Scientist: The target is adenylosuccinate synthase from an Acetobacteraceae bacterium: MKHLLLTVFLSISPIVAFAHGTAPAAQHGGTVAETSDDHWVELVITGRLISVYVGDQANTPIPSARVGGKATVLIGGKSQKVMLVPADANRLTGQLDPAATGKVTAVLALTINDKPSQVRFTLTQP

The starting binder is a nanobody: DVQLQESGGGLVQAGGSLRLSCAASGSIFSFYKMGWWRQAPGKEREFVARILDDGSTRLADSVKGRFTISIDSAENTLALQMNRLKPEDTAVYYCFAILGKTYWGQGTQVTVSS

Predicted starting complex, target first:
């Protein structure tokens, strides 16, 4: 019977995370997340504009010429795909239509120095 | 505010070993992430290894199986054990630490002769 699977999930010991230090702060007024391969990504959404900033393992900015990707953005149960293109030396941009409001989920599929990387954001736009 | 000082660099023959240390001006356990980068002459900087505050480590593919990163709590230092050194490991090695922002050491030269 499948009821055993529920009991096993509930009996898993809690994961205790110890954090002694402070992760990097947002530098552009956005939300920061770390990829599984230790890249730092800051996502900024202002109306229809998505801005993406990428840092290496030490959070040193990576030139936008070495970064490519797209964002899949979910707003109000509707998704859109947004191509990210270099806009400044260390910034990629894309356009939303419509503009982001309320709960936003964004999944960025990036290529950083020719290697795939992915990061997810959940945020709320005014 | 945070001061980082590398030591242990030098000249070593290929196949040899070297141990780098990075001293911090505060508790070594205060940092979110610590690690090592290197820069060879005429090349871009390259990631070598990092350790997180939960003890998890990551090493660059070029050094996996040869290098080990660790915290020496008794000495209050970050360490990089480098074994089976190759001439292509020749570089200035930099310690870094993240506590809100990134701090860098001054670098220590490692030279691996054939």
């Amino acid at each position: 019977m499948k009821h055993l699977l529920l009991t096993v999930f509930l009996s898993i010991s809690p994961i205790v995370a110890f954090a002694h230090g402070t992760a990097p702060a947002a530098q552009h007024g956005g939300t920061v997340a770390e990829t599984s391969d230790d890249h730092w990504v800051e996502l900024v959404i202002t109306g229809r504009l998505i801005s993406v900033y990428v840092g290496d393992q030490a959070n040193t900015p990576i030139p936008s010429a070495r970064v490519g990707g797209k964002a899949t953005v979910l707003i109000g149960g509707k998704s859109q795909k947004v191509m990210l293109v270099p806009a400044d030396a260390n910034r990629l941009t894309g356009q939303l239509d419509p503009a982001a409001t309320g709960k936003v989920t964004a999944v960025l599929a990036l290529t950083i120095n020719d290697k795939p990387s992915q990061v997810r954001f959940t945020l709320t736009q005014p | 505010d945070v001061q980082l000082q590398e030591s242990g660099g030098g000249l070593v023959q290929a196949g040899g070993s070297l141990r780098l240390s990075c001293a911090a001006s505060g508790s070594i356990f205060s940092f979110y992430k610590m690690g090592w980068w290197r820069q060879a002459p005429g090349k871009e900087r390259e990631f070598v290894a990092r350790i997180l505050d939960d003890g998890s480590t990551r090493l660059a593919d070029s050094v996996k199986g040869r290098f080990t990163i660790s915290i020496d709590s008794a000495e209050n230092t970050l360490a990089l054990q480098m074994n089976r050194l190759k001439p292509e490991d020749t570089a200035v090695y930099y310690c870094f630490a993240i506590l809100g922002k990134t701090y860098w050491g001054q670098g220590t030269q490692v030279t691996v002769s054939s």

Where does it sit?

Colleague: On a site built mostly of loops, which includes target residues G21 to A25, D56 to T60, W40 and the acidic E34, D37 and D38. Numbering runs sequentially along each chain, without an antibody scheme. All structures and binding changes here are computed predictions, not observations. Each trial alters the best design so far, the template.

Scientist: Binder S30 grazes target H20 and G21, and G100 in the binder's CDR3 loop shares a backbone hydrogen bond with target T22. Does S30->A + G100->L hold the target more firmly?

Colleague: No, far less firmly, by prediction, and no reliable pose emerges. Leucine may crowd that close backbone approach, though the two swaps aren't separated.

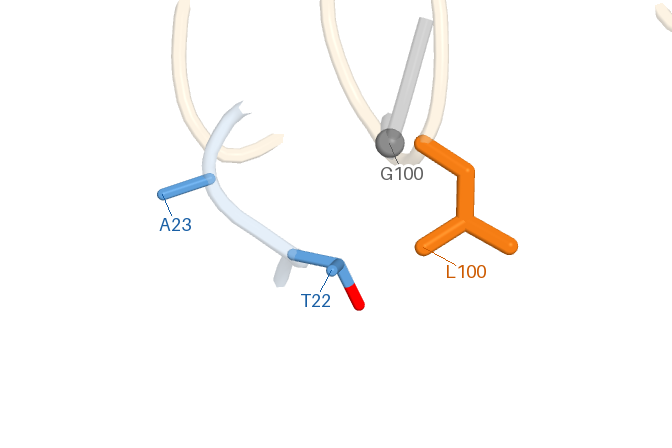
G100->L on the template's pose, with the old residue gray, the new orange, and target T22 and A23 blue. Here and below, any dashes link polar atoms that lie close in one sampled model; the description keeps to bonds found in a majority of the models.

Scientist: Binder Y32, in CDR1, lies against target G21, T22, A23 and W40 and hydrogen-bonds to E34. What's Y32->D likely to do to binding?

Colleague: Likely diminish it greatly, with no dependable pose predicted. Aspartate probably gives up nonpolar packing while bringing negative charge near target E34.

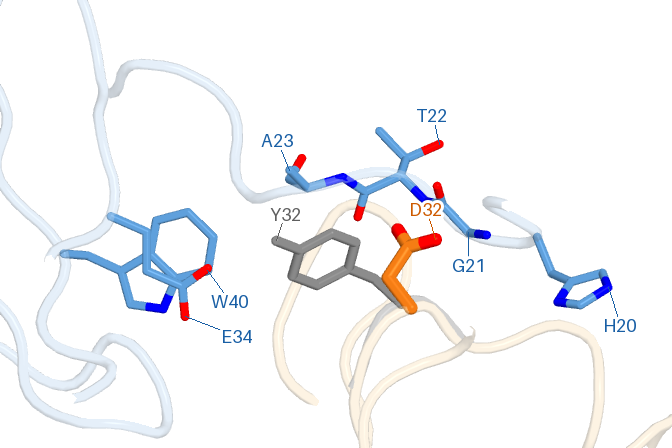
Y32->D on the template's pose, near target G21, T22, A23, E34 and W40.

Scientist: Binder F31 brushes target G21, while binder T102 rests on target A58 and hydrogen-bonds to its backbone. How does binding shift with F31->Y + T102->R?

Colleague: Sharply downward in the prediction, leaving the placement uncertain. Arginine may be too long for threonine's spot, but either swap could be responsible.

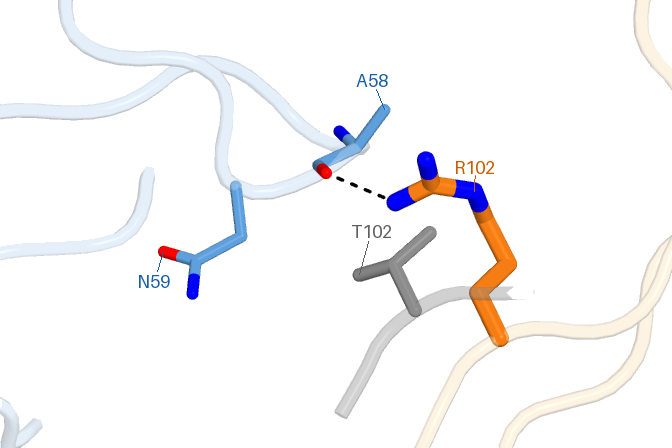
T102->R beside target A58 and N59.

Scientist: I98 in CDR3 nestles against target P24 and A58. Does I98->Y give a firmer hold than the template?

Colleague: No, a far weaker one is predicted, without a trustworthy pose. A bulky ring probably fits poorly between those two target loops.

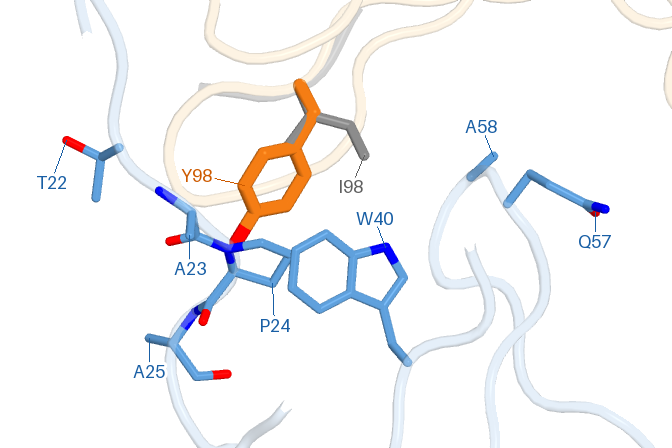
I98->Y on the template's pose, among target P24, W40, Q57 and A58.

Scientist: Binder K33 forms a salt bridge with target E34 and hydrogen-bonds to the backbone of target Q57, while binder S30 only skims the target. What should S30->L + K33->M do?

Colleague: Greatly diminish predicted binding, with no convincing complex. Methionine can make neither of lysine's polar links, a plausible cause, although the leucine may contribute.

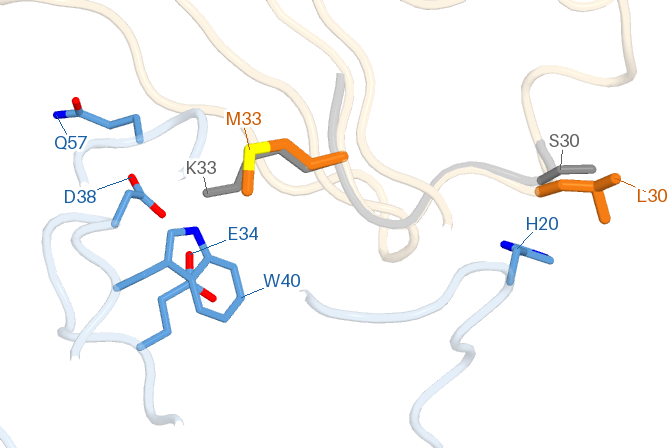
S30->L + K33->M on the template's pose, near target H20, E34, D38, W40 and Q57.

Scientist: How does binding shift, if at all, with S30->V alone, at that light contact with target H20 and G21?

Colleague: It hardly shifts in the model, so the template stays. Valine just grazes target T22, suggesting this position contributes little.

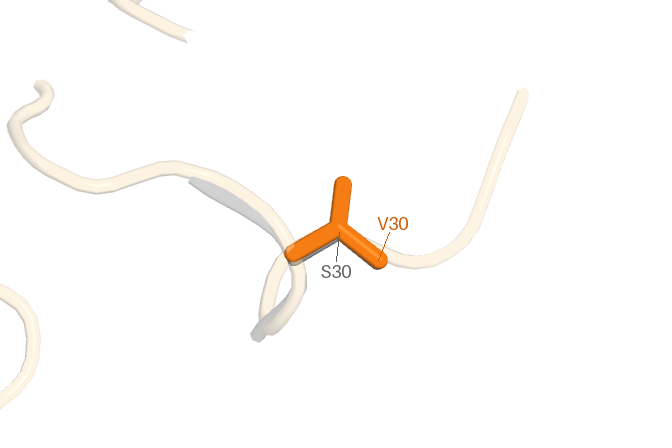
S30->V, with the template laid onto the variant's pose.

Scientist: In CDR3, F96 leans on target A58, and L99 on target G21 and T22. Does F96->P + L99->P leave the target bound more firmly?

Colleague: No, far less firmly, the model predicts, and the pose is unresolved. Proline restricts the backbone and lacks an amide hydrogen, so two of them could distort CDR3 as well as replace two packing side chains.

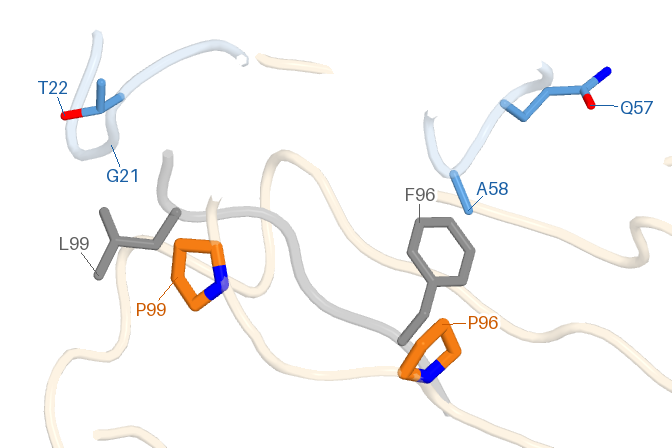
F96->P + L99->P on the template's pose, near target G21, T22, Q57 and A58.

Scientist: F31 in CDR1 scarcely reaches target G21. What's F31->L likely to do by itself?

Colleague: It's expected to weaken binding severely, and no clear placement results. The contacts don't explain that. Perhaps phenylalanine supports the loop's shape, which could also matter for the earlier tyrosine swap.

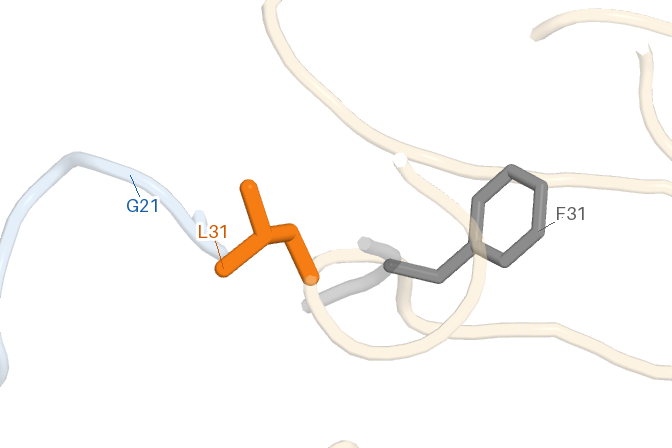
F31->L beside target G21.

Scientist: Back to binder K33, with its links to target E34 and Q57. Can you tell me how binding shifts with K33->R?

Colleague: It shifts upward in the prediction, and this becomes the template. Arginine keeps both links, adds a salt bridge to target D38 and a hydrogen bond to its backbone, and lies against D38 and W40. Its broad charged tip probably lets it serve two acidic residues at once. Elsewhere, binder D53 gains a hydrogen bond to target H20, and binder R58 settles against target D38.

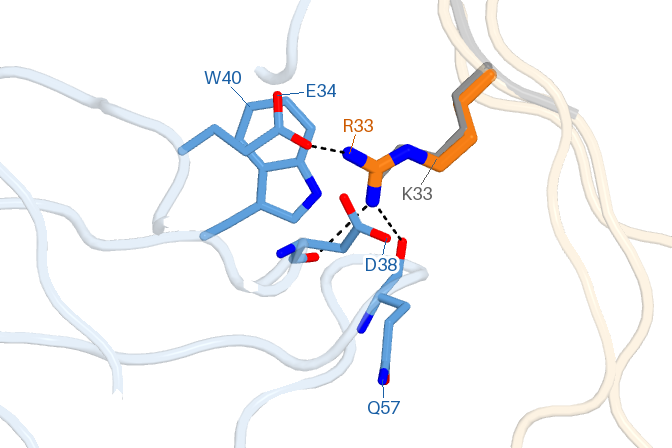
K33->R among target E34, D38, W40 and Q57.

Scientist: R50 in CDR2 has a salt bridge with target D38, and binder L99 sits against target G21 and T22. Does R50->M + L99->H bind more firmly than the new template?

Colleague: Yes, more firmly, as modelled, and both swaps carry forward. M50 fits against target D38 and Q57, while H99 touches target G21 and hydrogen-bonds to T22's backbone. Meanwhile, binder Y32 loses its hydrogen bond to target E34, binder R33 its salt bridge to target D38, and binder D53 its bond to target H20. The new contacts may outweigh the lost ones, but neither swap can be credited alone.

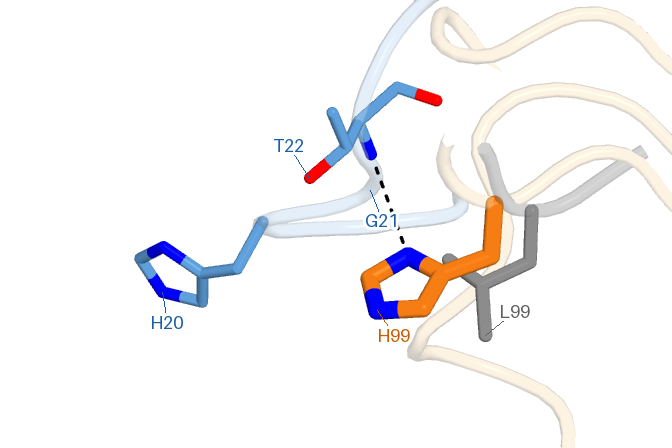
L99->H beside target H20, G21 and T22.

Scientist: Binder R33 now pairs with target E34, bonds to the backbones of D38 and Q57, and rests on W40. Binder S30 skims target A19 to G21. What's S30->A + R33->L likely to do?

Colleague: Likely cut binding heavily, according to the model, which finds no credible pose. Leucine could offer packing but neither charge nor side-chain hydrogen bonds. Together with the K33->M trial, that points to a need for positive charge here, though both trials also change position 30.

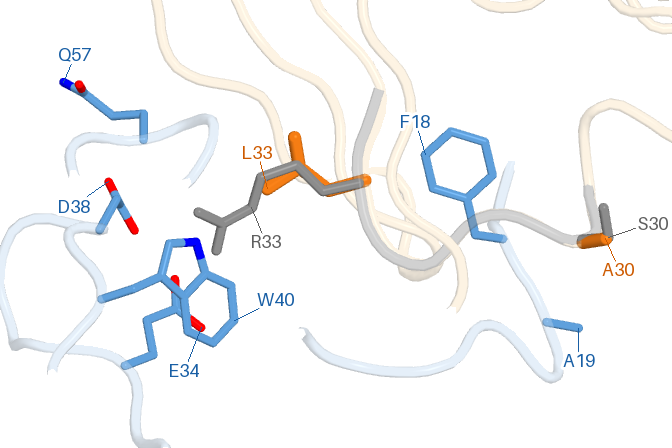
S30->A + R33->L on the template's pose, near target A19, E34, D38, W40 and Q57.

Scientist: Binder I51 in CDR2 contacts target F18, and R33 has those same partners. Which way does binding move with R33->P + I51->V?

Colleague: Steeply downward, by prediction, with the binder's position left in doubt. Proline would remove arginine's polar network and might bend CDR1. The valine is a milder change, but its share is unknown.

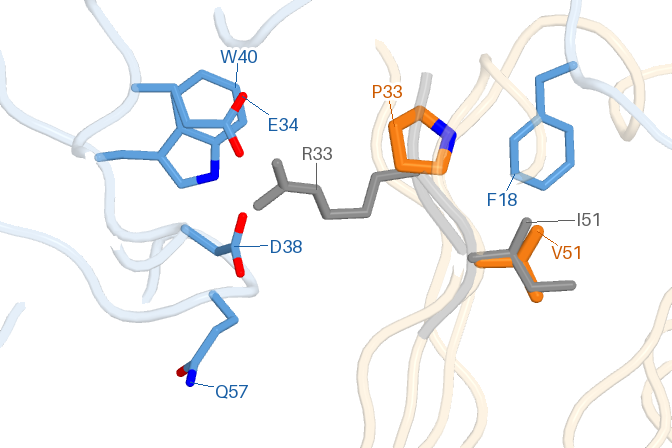
R33->P + I51->V on the template's pose, near target F18, E34, D38, W40 and Q57.

Scientist: Binder H99 meets target G21 and T22, and G100 now makes backbone hydrogen bonds with both target T22 and A25. Is the hold firmer with H99->R + G100->S?

Colleague: No, it's computed to be far weaker, with no reliable complex. Both trials that replace G100 fare badly, so this close approach may leave no room for a side chain. Each includes another swap, however, so that remains an inference.

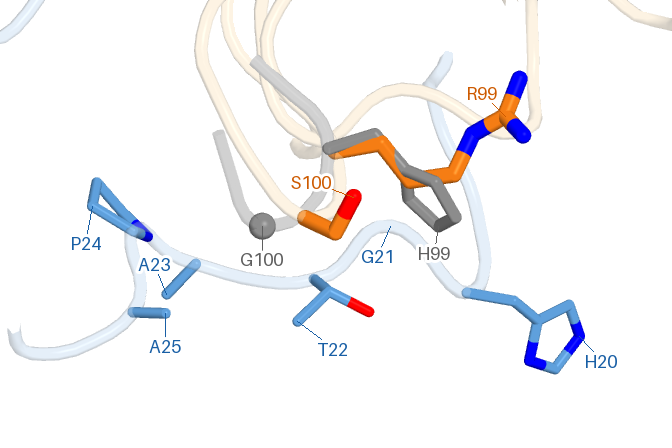
H99->R + G100->S on the template's pose, along target H20 to A25.

Scientist: Binder Y32 still covers target G21, T22, A23 and W40, while L52 in CDR2 hardly reaches target F18 and D38. What would Y32->V + L52->R do to binding?

Colleague: Enhance it, the model predicts, and the pair joins the template. V32 keeps the same packing partners, so the ring seems dispensable, and R52 forms a salt bridge with target D38. Binder R33 regains its own bridge to D38, and binder D53 bonds to the backbone of target G21, although binder H99 loses its G21 contact and T22 hydrogen bond. More positive charge at the acidic patch is a plausible reason, but the smaller valine could help too.

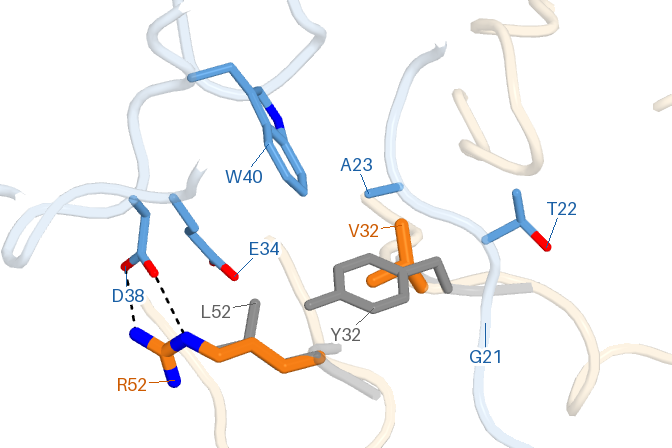
Y32->V + L52->R with target G21, T22, A23, E34, D38 and W40.

Scientist: In this template, binder F96 lies against target Q57 and A58, and H99 against target T22. How does binding shift with F96->Y + H99->I?

Colleague: Downward in the prediction, so the template stays. Y96 keeps only A58, and I99 has no lasting contact with the target. Binder V32 and D53 lose their links to target G21, and binder R33 its bridge to target D38. New links from binder R45 to target T60 and from binder R52 to target E34 apparently don't compensate for a looser fit.

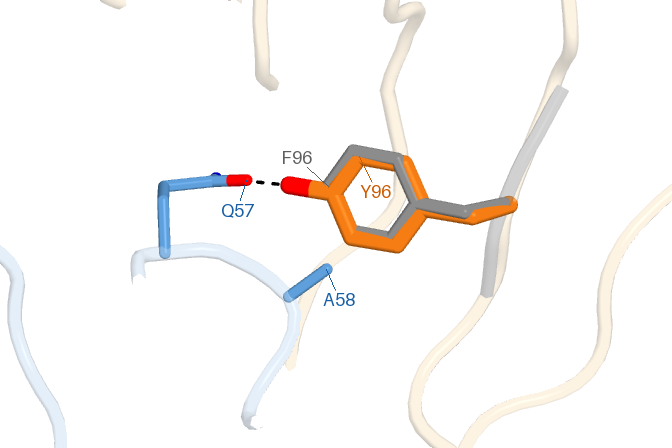
F96->Y beside target Q57 and A58, with the template laid onto the variant's pose.

Scientist: R58 in CDR2 rests on target D37 and D38 and forms a salt bridge with D38. Does R58->K leave the target bound more firmly?

Colleague: No, about as firmly in the model, and the swap isn't kept. Lysine retains the salt bridge without the packing, which suggests that arginine's extra contact matters little here.

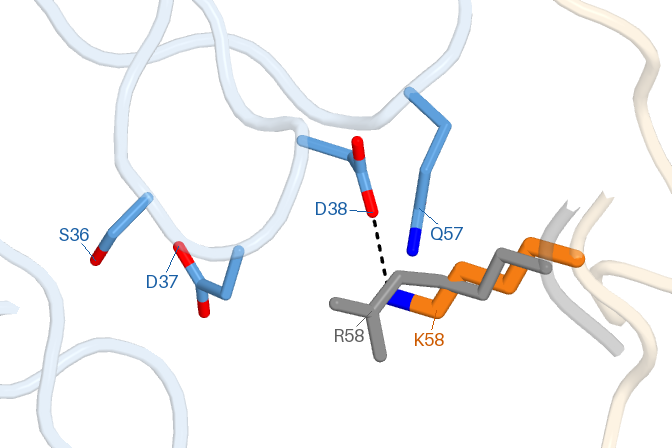
R58->K near target S36, D37, D38 and Q57.

Scientist: Which design comes out best overall?

Colleague: The one carrying Y32->V + K33->R + R50->M + L52->R + L99->H, which is predicted to bind far better than the start, with a confidently modelled interface: DVQLQESGGGLVQAGGSLRLSCAASGSIFSFVRMGWWRQAPGKEREFVAMIRDDGSTRLADSVKGRFTISIDSAENTLALQMNRLKPEDTAVYYCFAIHGKTYWGQGTQVTVSS

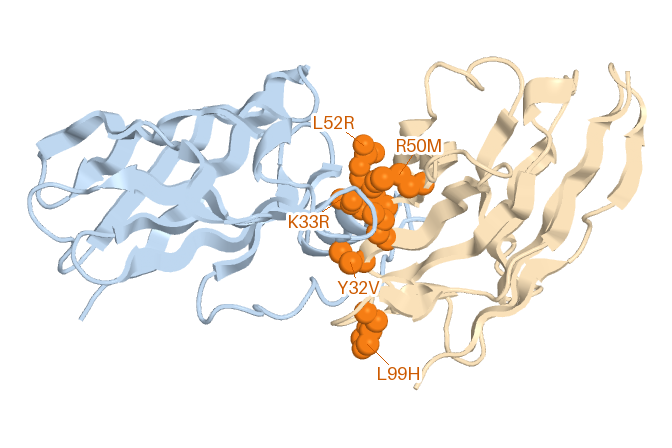
The whole final complex, with the target pale blue, the binder pale orange and the side chains that differ from the start as orange spheres.

Scientist: So what does this target want from a binder?

Colleague: The predictions favor positive charge facing target E34 and D38. That means arginine at binder position 33, the only gain traced to a single swap, arginine at 52, and arginine or lysine at 58. Not every neighbor needs a charge, since methionine serves at 50.

They also favor close packing on the two target loops. Valine or tyrosine at binder position 32 covers target G21 to A23 and W40, while binder G100 pairs with the target backbone and H99 rests on target T22. Binder F96, I98 and T102 gather around target A58, joined by framework W37 and W104, which no trial alters.

The predictions argue against aspartate at binder position 32, a bulky ring at 98, and replacing F31, however slight its contact looks. Less certainly, because those swaps come in pairs, they discourage an uncharged residue at 33, any side chain at 100, and prolines in CDR3.